Student: A tyrosine sits beside a proline in a loop of this target, a TIGR04076 family protein from Bacillota. A helical minibinder is modelled against that loop and the neighbouring helix.

Target: METEKCYDVKITILKKLKVEDIHKDYAKDNIPVICAKGQEGDEYISKNCEMPDKFCAGAWEGLKSKVALLASGGNSPYVKQDGTAIHSCNDGLHPVIYKLERIEA

Starting binder: GDIDDEKKSLRRVIRRILRRLRNAKEEIREIEGNKKRGRRIYRTMNRLERRLYSLLKKLENVTNEKEFIRLFDDFEDLLDDIVDVFDEARKLQ

Computed backbone of the complex, before any changes:
């Protein structure tokens, strides 16, 4: 019986973006200009393709298949380094850029 | 890198996912409760397997990065559905 390797994947908050002109024109008054969850440089570990402790559930819904790709040994065709992927959350009013990294060993 | 390396890597991922789907279907058949939901999930996994095999065949004919990226995008859409069906299967168990 063949055993399938499931790699851990590290998720890092790389950058929180402001889109102040868009936010001013379209966001309701109580919506923050910058994402309130976590700080740039914060790291989380996904094990067995599961959401890490304390990770944003909304962001996870957009990232979980990207994590599954890396955890299965796949690579993004868009980035230079194997085992790394760059993705954003789907929020247009206070976007966050994440780095995903396969942990091998 | 080299287009052949990218094709080999994606084939390997797809085959791993196919094995996981086969194993999950076997486990679903052995669940005593929730038979109606189990059959629905099983059928969904069958459809996903057929789409994965179709991707494998198309991948054989890829000759350049532009073609590879188009097929990779199709695969990413399919992977979203695969993650969802595995989430549903976990709730069954």
């Amino acid at each position: 019986m063949e055993t399938e390797k499931c790699y851990d994947v590290k998720i890092t908050i790389l950058k929180k973006l402001k889109v102040e002109d868009i936010h001013k024109d379209y966001a309701k008054d109580n919506i923050p200009v910058i994402c309130a969850k976590g700080q740039e440089g914060d790291e989380y570990i996904s094990k067995n393709c599961e959401m890490p402790d304390k990770f944003c559930a909304g962001a996870w819904e957009g990232l979980k298949s990207k994590v599954a790709l890396l955890a299965s040994g796949g690579n993004s065709p868009y980035v230079k380094q194997d085992g790394t992927a760059i993705h954003s959350c789907n929020d247009g009013l206070h976007p966050v850029i994440y780095k995903l990294e396969r942990i091998e060993a | 890198g080299d287009i052949d390396d990218e094709k080999k890597s994606l084939r390997r991922v797809i085959r791993r996912i196919l094995r996981r789907l086969r194993n999950a279907k076997e486990e679903i058949r052995e669940i005593e409760g929730n038979k109606k939901r189990g059959r629905r999930i099983y059928r969904t996994m069958n459809r996903l397997e057929r789409r994965l095999y179709s991707l494998l065949k198309k991948l054989e004919n890829v000759t350049n990065e532009k073609e590879f990226i188009r097929l990779f995008d199709d695969f990413e859409d399919l992977l979203d559905d695969i993650v969802d069906v595995f989430d549903e299967a976990r709730k069954l168990q």

Tutor: The structures and outcomes are all predictions, with no measurements behind them. Edited residues are always the binder's, and the partners they touch are the target's.

Student: In binder helix 3, Leu79 rests on Ser65 and Leu69, and Val83 on Lys64 and Ser65. Can I change leucine 79 to methionine and valine 83 to isoleucine without losing binding?

Tutor: No, predicted binding drops. Ile83 keeps the same partners, but Met79 trades Leu69 for Ala68. The original shapes may fit the target helix better.

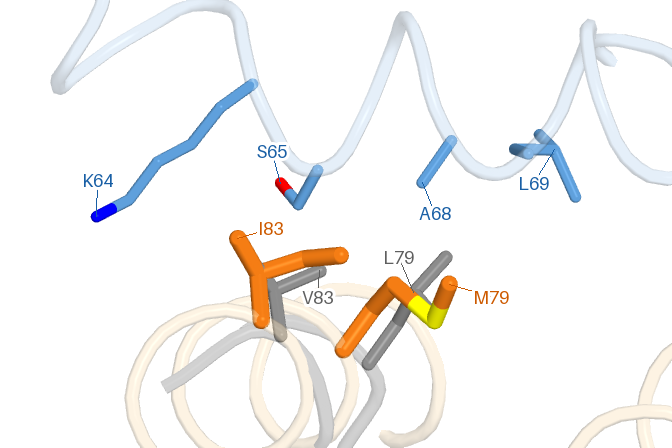
Leucine 79 to methionine and valine 83 to isoleucine, old side chains gray and new orange, with target Lys64, Ser65, Ala68 and Leu69 in blue. Dashes in these pictures mark polar contacts in a single prediction; the description keeps to bonds found in a majority of the models.

Student: Binder Phe68 lies against Pro77. Does changing phenylalanine 68 to tyrosine, leucine 79 to tryptophan and valine 83 to arginine bring stronger binding?

Tutor: No, computed binding weakens sharply, and no reliable complex emerges. The bulkier side chains may crowd the target helix.

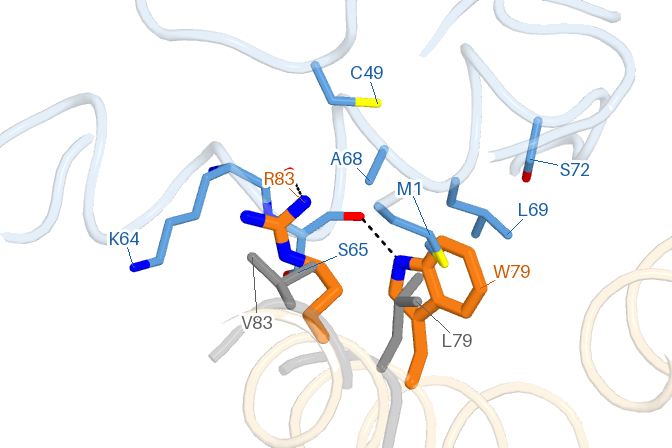
Leucine 79 to tryptophan and valine 83 to arginine, near target Lys64, Ser65 and Leu69.

Student: Arg16, in binder helix 1, salt-bridges Glu4 and hydrogen-bonds to Ser72's backbone, while Glu76 pairs with Lys66. Would arginine 16 to tyrosine and glutamate 76 to methionine strengthen the grip?

Tutor: Yes, the predicted grip is much stronger, and this becomes the running best. Tyr16 lies against Glu4 and Ser72, while Met76 covers Ser65, Lys66 and Leu69. Nonpolar packing may outweigh the lost salt bridges, though neither edit is tested alone.

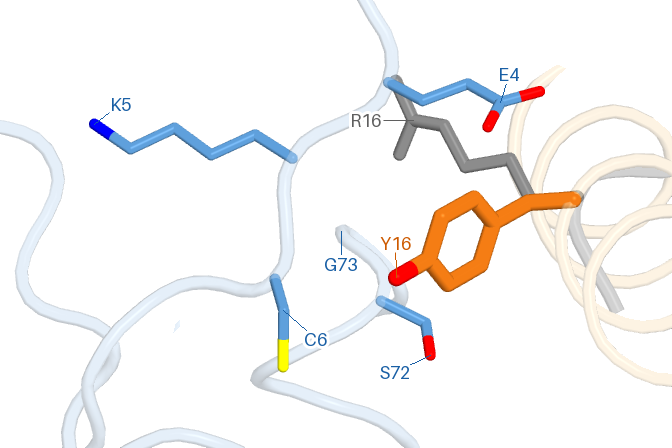
Arginine 16 to tyrosine, near target Glu4 and Ser72.

Student: Binder Val13 sits on Ser72, Glu65 grazes Pro77, and Phe75 grazes Leu69. Is binding impaired by valine 13 to lysine, glutamate 65 to lysine and phenylalanine 75 to leucine?

Tutor: Yes, severely, in the prediction. The binder has no dependable placement; perhaps a long, charged lysine cannot fit against target Ser72.

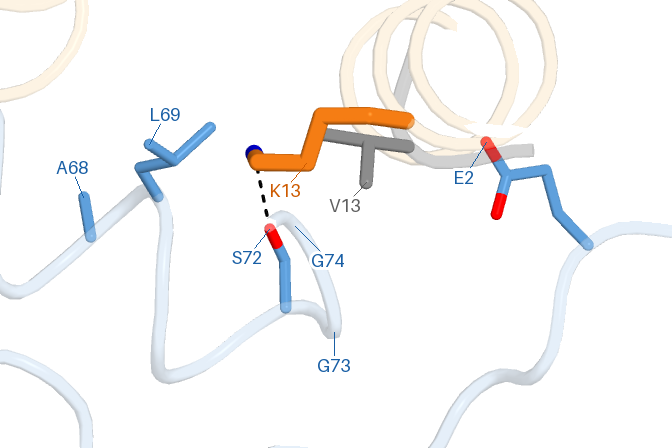
Valine 13 to lysine, near target Leu69 and Ser72.

Student: Binder Asp80 hydrogen-bonds to Ser65, which Met76 and Val83 also touch. Do methionine 76 to isoleucine, aspartate 80 to tyrosine and valine 83 to proline make the association less stable?

Tutor: Yes, far less stable, as modelled. Ile76 keeps only Leu69, Tyr80 turns to Glu61 and Lys64, and Pro83 hardly reaches the target. Proline probably also disturbs helix 3.

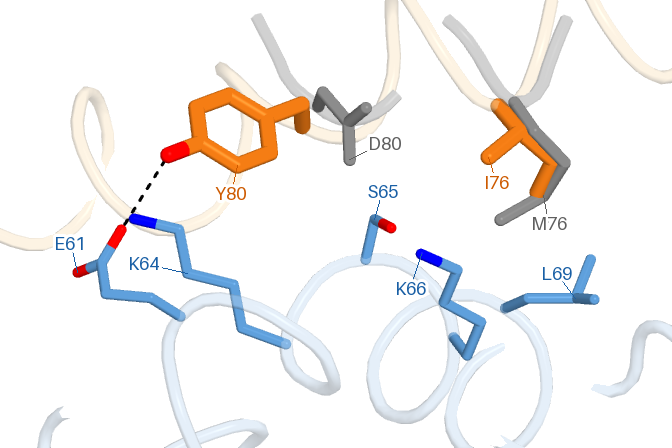
Methionine 76 to isoleucine and aspartate 80 to tyrosine, near target Glu61, Lys64 and Leu69.

Student: Binder Arg12 brushes Glu2, and Arg19 salt-bridges Glu4. Can I change arginine 12 to glutamine and arginine 19 to serine without losing binding?

Tutor: Yes, binding is expected to hold steady, though the edits aren't kept. The salt bridge disappears, suggesting it contributes little.

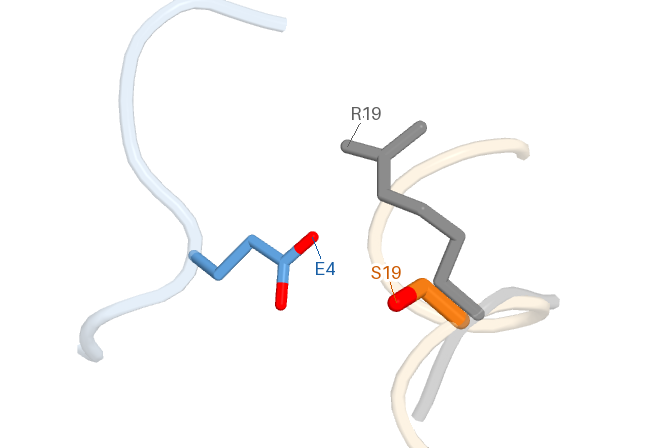
Arginine 19 to serine, near target Glu4.

Student: Do arginine 19 to asparagine, phenylalanine 68 to lysine and aspartate 80 to asparagine, at the Glu4, Pro77 and Ser65 contacts, give stronger binding than the running best?

Tutor: No, predicted binding weakens, and those contacts fade. Since Arg19 seems dispensable, losing the ring against Pro77 is a plausible cause.

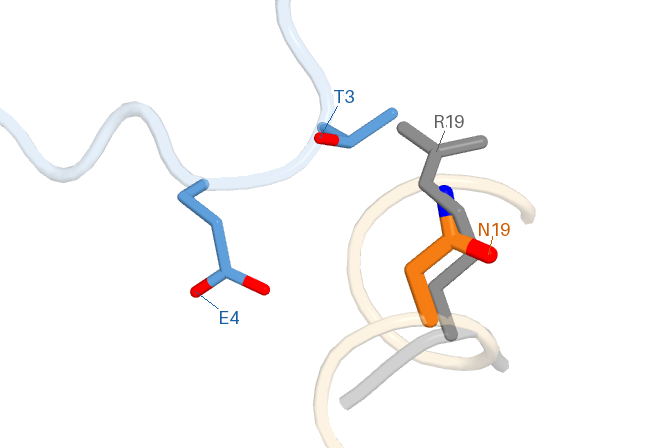
Arginine 19 to asparagine, near target Thr3 and Glu4.

Student: Binder Ser9 skims Gly73 through Asn75, Arg12 brushes Glu2, and Leu79 now covers Ser65, Ala68 and Leu69. Would serine 9 to leucine, arginine 12 to glutamine and leucine 79 to asparagine tighten the grip?

Tutor: No, the modelled grip loosens. Leu9 meets Gly74 and Asn75, and Asn79 hydrogen-bonds to Ser65's backbone but gives up Ala68 and Leu69. A polar amide probably suits that nonpolar patch poorly.

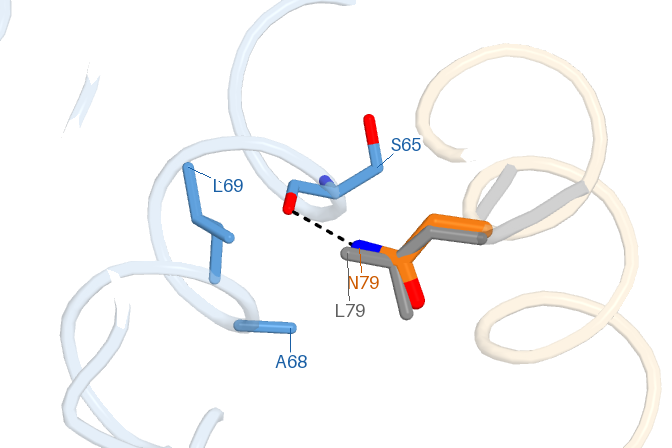
Leucine 79 to asparagine, near target Ser65, Ala68 and Leu69.

Student: Binder Phe72 spans Leu69, Pro77 and Tyr78. Is binding impaired by phenylalanine 72 to threonine, with arginine 19 to histidine and leucine 79 to asparagine?

Tutor: Yes, predicted binding is greatly impaired, with no trustworthy arrangement to inspect. Shrinking both large nonpolar side chains likely hollows out the interface.

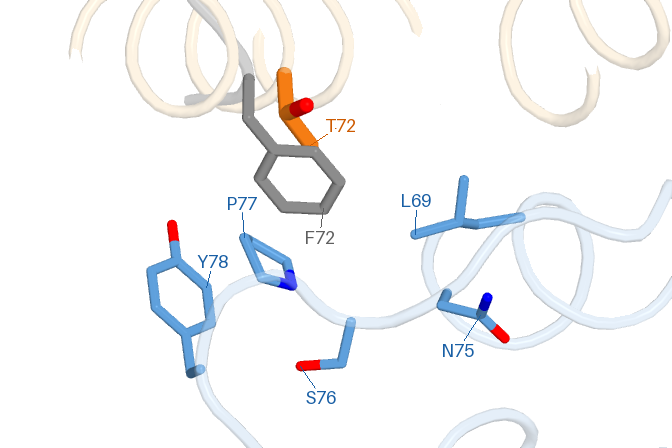
Phenylalanine 72 to threonine, near target Leu69, Pro77 and Tyr78.

Student: Binder Glu6 grazes Pro77, Val13 meets Ser72, and Asp73 hydrogen-bonds to Tyr78. Do glutamate 6 to glutamine, valine 13 to alanine and aspartate 73 to glutamate destabilize the association?

Tutor: No, the computed association becomes more stable, making this the running best. Gln6 still only grazes Pro77, while Glu73 keeps the hydrogen bond and also leans on Tyr78. Ala13 stays on Ser72, joined by binder Ile17, and Tyr16 gains Lys5 and Cys6. Alanine may let helix 1 settle closer while glutamate adds reach, but their shares can't be separated.

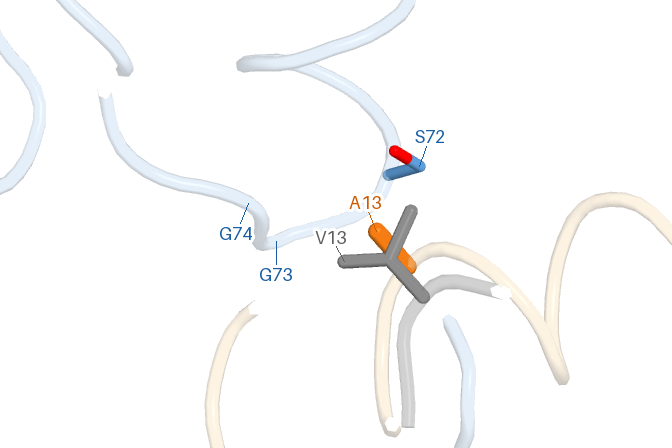
Valine 13 to alanine, near target Ser72, Gly73 and Gly74.

Student: Lys35, in binder helix 2, has no lasting target contact, while Asp80 bonds to Ser65. Can I change lysine 35 to proline and aspartate 80 to alanine without losing binding?

Tutor: Yes, predicted binding holds, and the running best stays. Ala80 cannot make that hydrogen bond, so it appears optional.

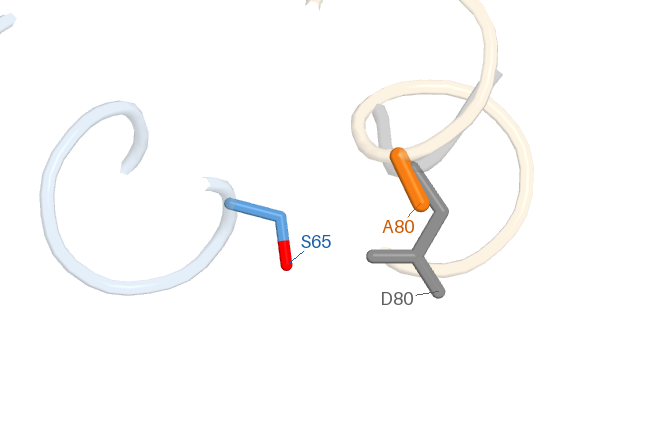
Aspartate 80 to alanine, near target Ser65.

Student: Binder Phe68 and Phe72 share Pro77, and Asp87 pairs with Lys64 near the like-charged Glu61. Do phenylalanine 68 to tryptophan, phenylalanine 72 to methionine and aspartate 87 to glutamate bring stronger binding?

Tutor: No, modelled binding weakens. Glu87 keeps the salt bridge, but Trp68 leaves the target, Met72 holds only Pro77, and binder Ile69 loses Pro77 and Tyr78. The phenylalanines probably match this loop better.

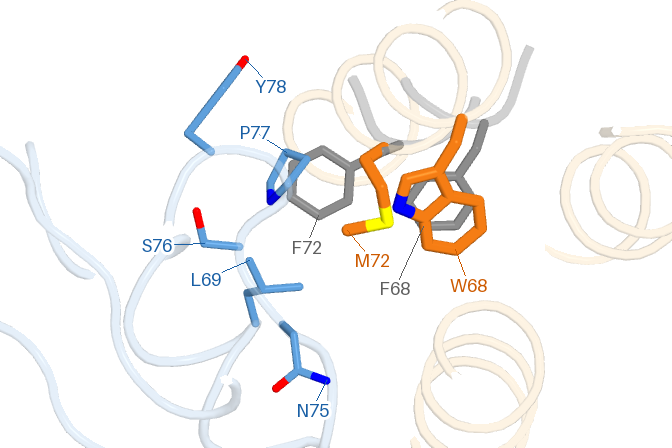
Phenylalanine 68 to tryptophan and phenylalanine 72 to methionine, near target Leu69, Pro77 and Tyr78.

Student: Binder Arg12 now bonds to Gly73's backbone, while Val83 and Asp87 meet Lys64. Would arginine 12 to lysine, valine 83 to aspartate and aspartate 87 to glutamine strengthen the grip?

Tutor: No, the predicted grip is far weaker. Lys12 bonds to Tyr7 instead, and Asp83 salt-bridges Lys64 as Gln87 nearly lets go. Burying a charge where valine sat may cost more than the pairing returns.

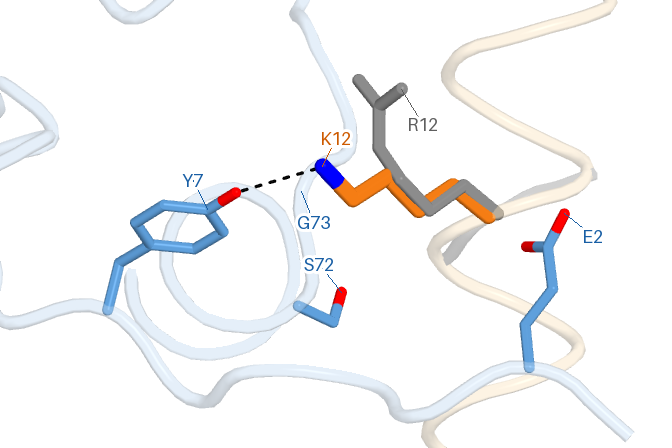
Arginine 12 to lysine, near target Tyr7 and Gly73.

Student: Binder Tyr16 covers Glu4, Lys5, Cys6 and Ser72. Is binding impaired by tyrosine 16 to alanine, with aspartate 80 to alanine at the Ser65 contact?

Tutor: No, it's predicted to be preserved, though the edits aren't carried forward. Ala16 touches only Ser72, so the ring seems unnecessary. The earlier gain may owe more to Met76, or to removing Arg16.

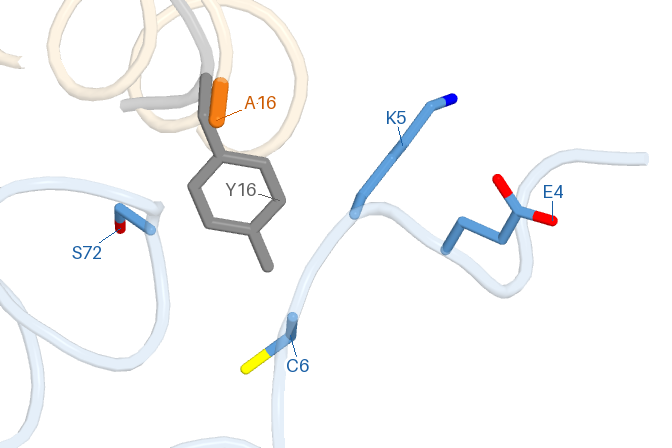
Tyrosine 16 to alanine, near target Glu4, Lys5, Cys6 and Ser72.

Student: Binder Arg15 skims Glu4, Glu73 holds Tyr78, and Leu79 covers Ser65, Ala68 and Leu69. Do arginine 15 to tyrosine, glutamate 73 to aspartate and leucine 79 to phenylalanine make the association less stable?

Tutor: Yes, much less stable, as computed. Tyr15 finds no steady partner, Asp73 keeps only the hydrogen bond, and Phe79 misses Ala68. Shorter reach at Tyr78 and an ill-fitting ring could both contribute.

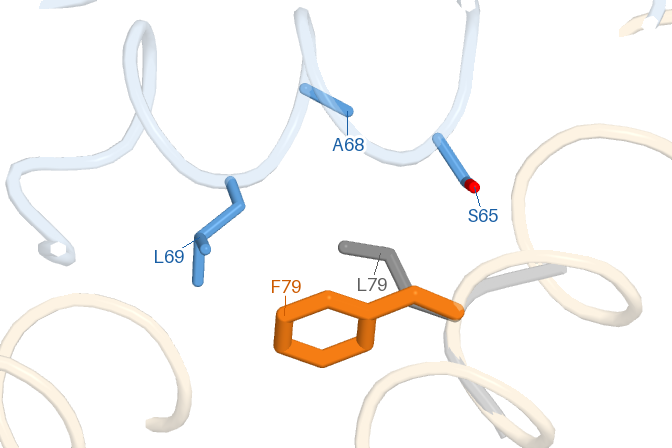
Leucine 79 to phenylalanine, near target Ser65, Ala68 and Leu69.

Student: Binder Phe75 and Met76 both rest on Leu69, and Asp80 bonds to Ser65. Can I change phenylalanine 75 to valine, methionine 76 to leucine and aspartate 80 to alanine without losing binding?

Tutor: Yes, expected binding is about level, leaving the running best unchanged. Val75 loses contact and Ala80 nearly does, but Leu76 keeps Ser65, Lys66 and Leu69, apparently standing in for methionine.

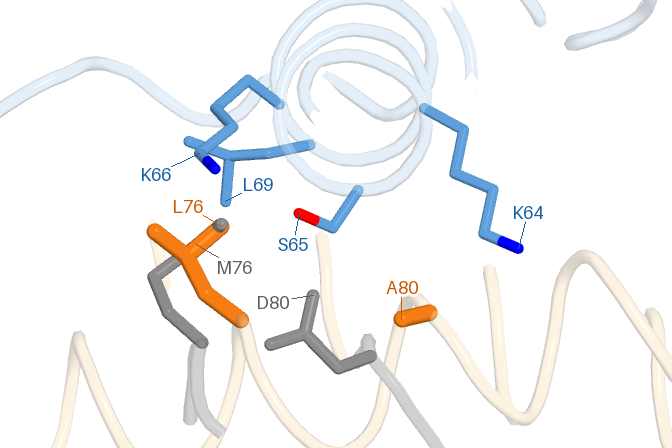
Methionine 76 to leucine and aspartate 80 to alanine, near target Ser65, Lys66 and Leu69.

Student: Which design is best overall?

Tutor: The one carrying arginine 16 to tyrosine, glutamate 76 to methionine, glutamate 6 to glutamine, valine 13 to alanine and aspartate 73 to glutamate. It is predicted to bind far better than the start, with a confidently modelled interface.

Its sequence: GDIDDQKKSLRRAIRYILRRLRNAKEEIREIEGNKKRGRRIYRTMNRLERRLYSLLKKLENVTNEKEFIRLFEDFMDLLDDIVDVFDEARKLQ

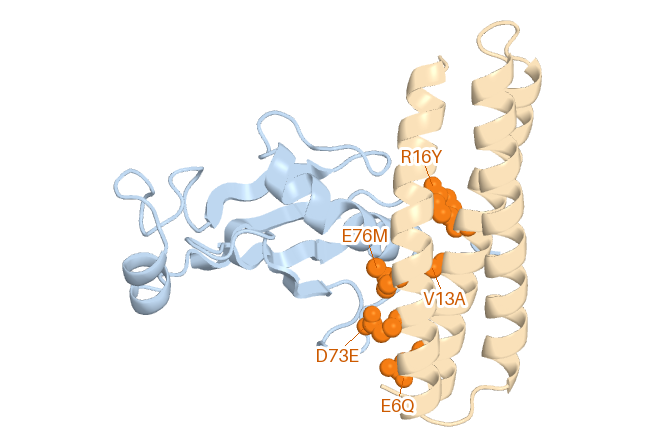
The final complex, target pale blue and binder pale orange, with side chains that differ from the start as orange spheres.

Student: What does this target want from a binder?

Tutor: The predictions favor a nonpolar face on helix 3: phenylalanines at 68 and 72 with Ile69 against the target's Pro77 loop, then methionine or leucine at 76, leucine at 79 and valine at 83 along the target helix from Lys64 to Leu69. They also favor glutamate at 73 against target Tyr78, and a small residue at 13 against target Ser72. Binder positions 16, 19 and 80 look more forgiving.

Because the edits come in groups, blame is inferred. Still, the predictions argue against polar or aromatic residues at 79, charge or proline at 83, lysine at 13, and replacing the phenylalanines that meet Pro77.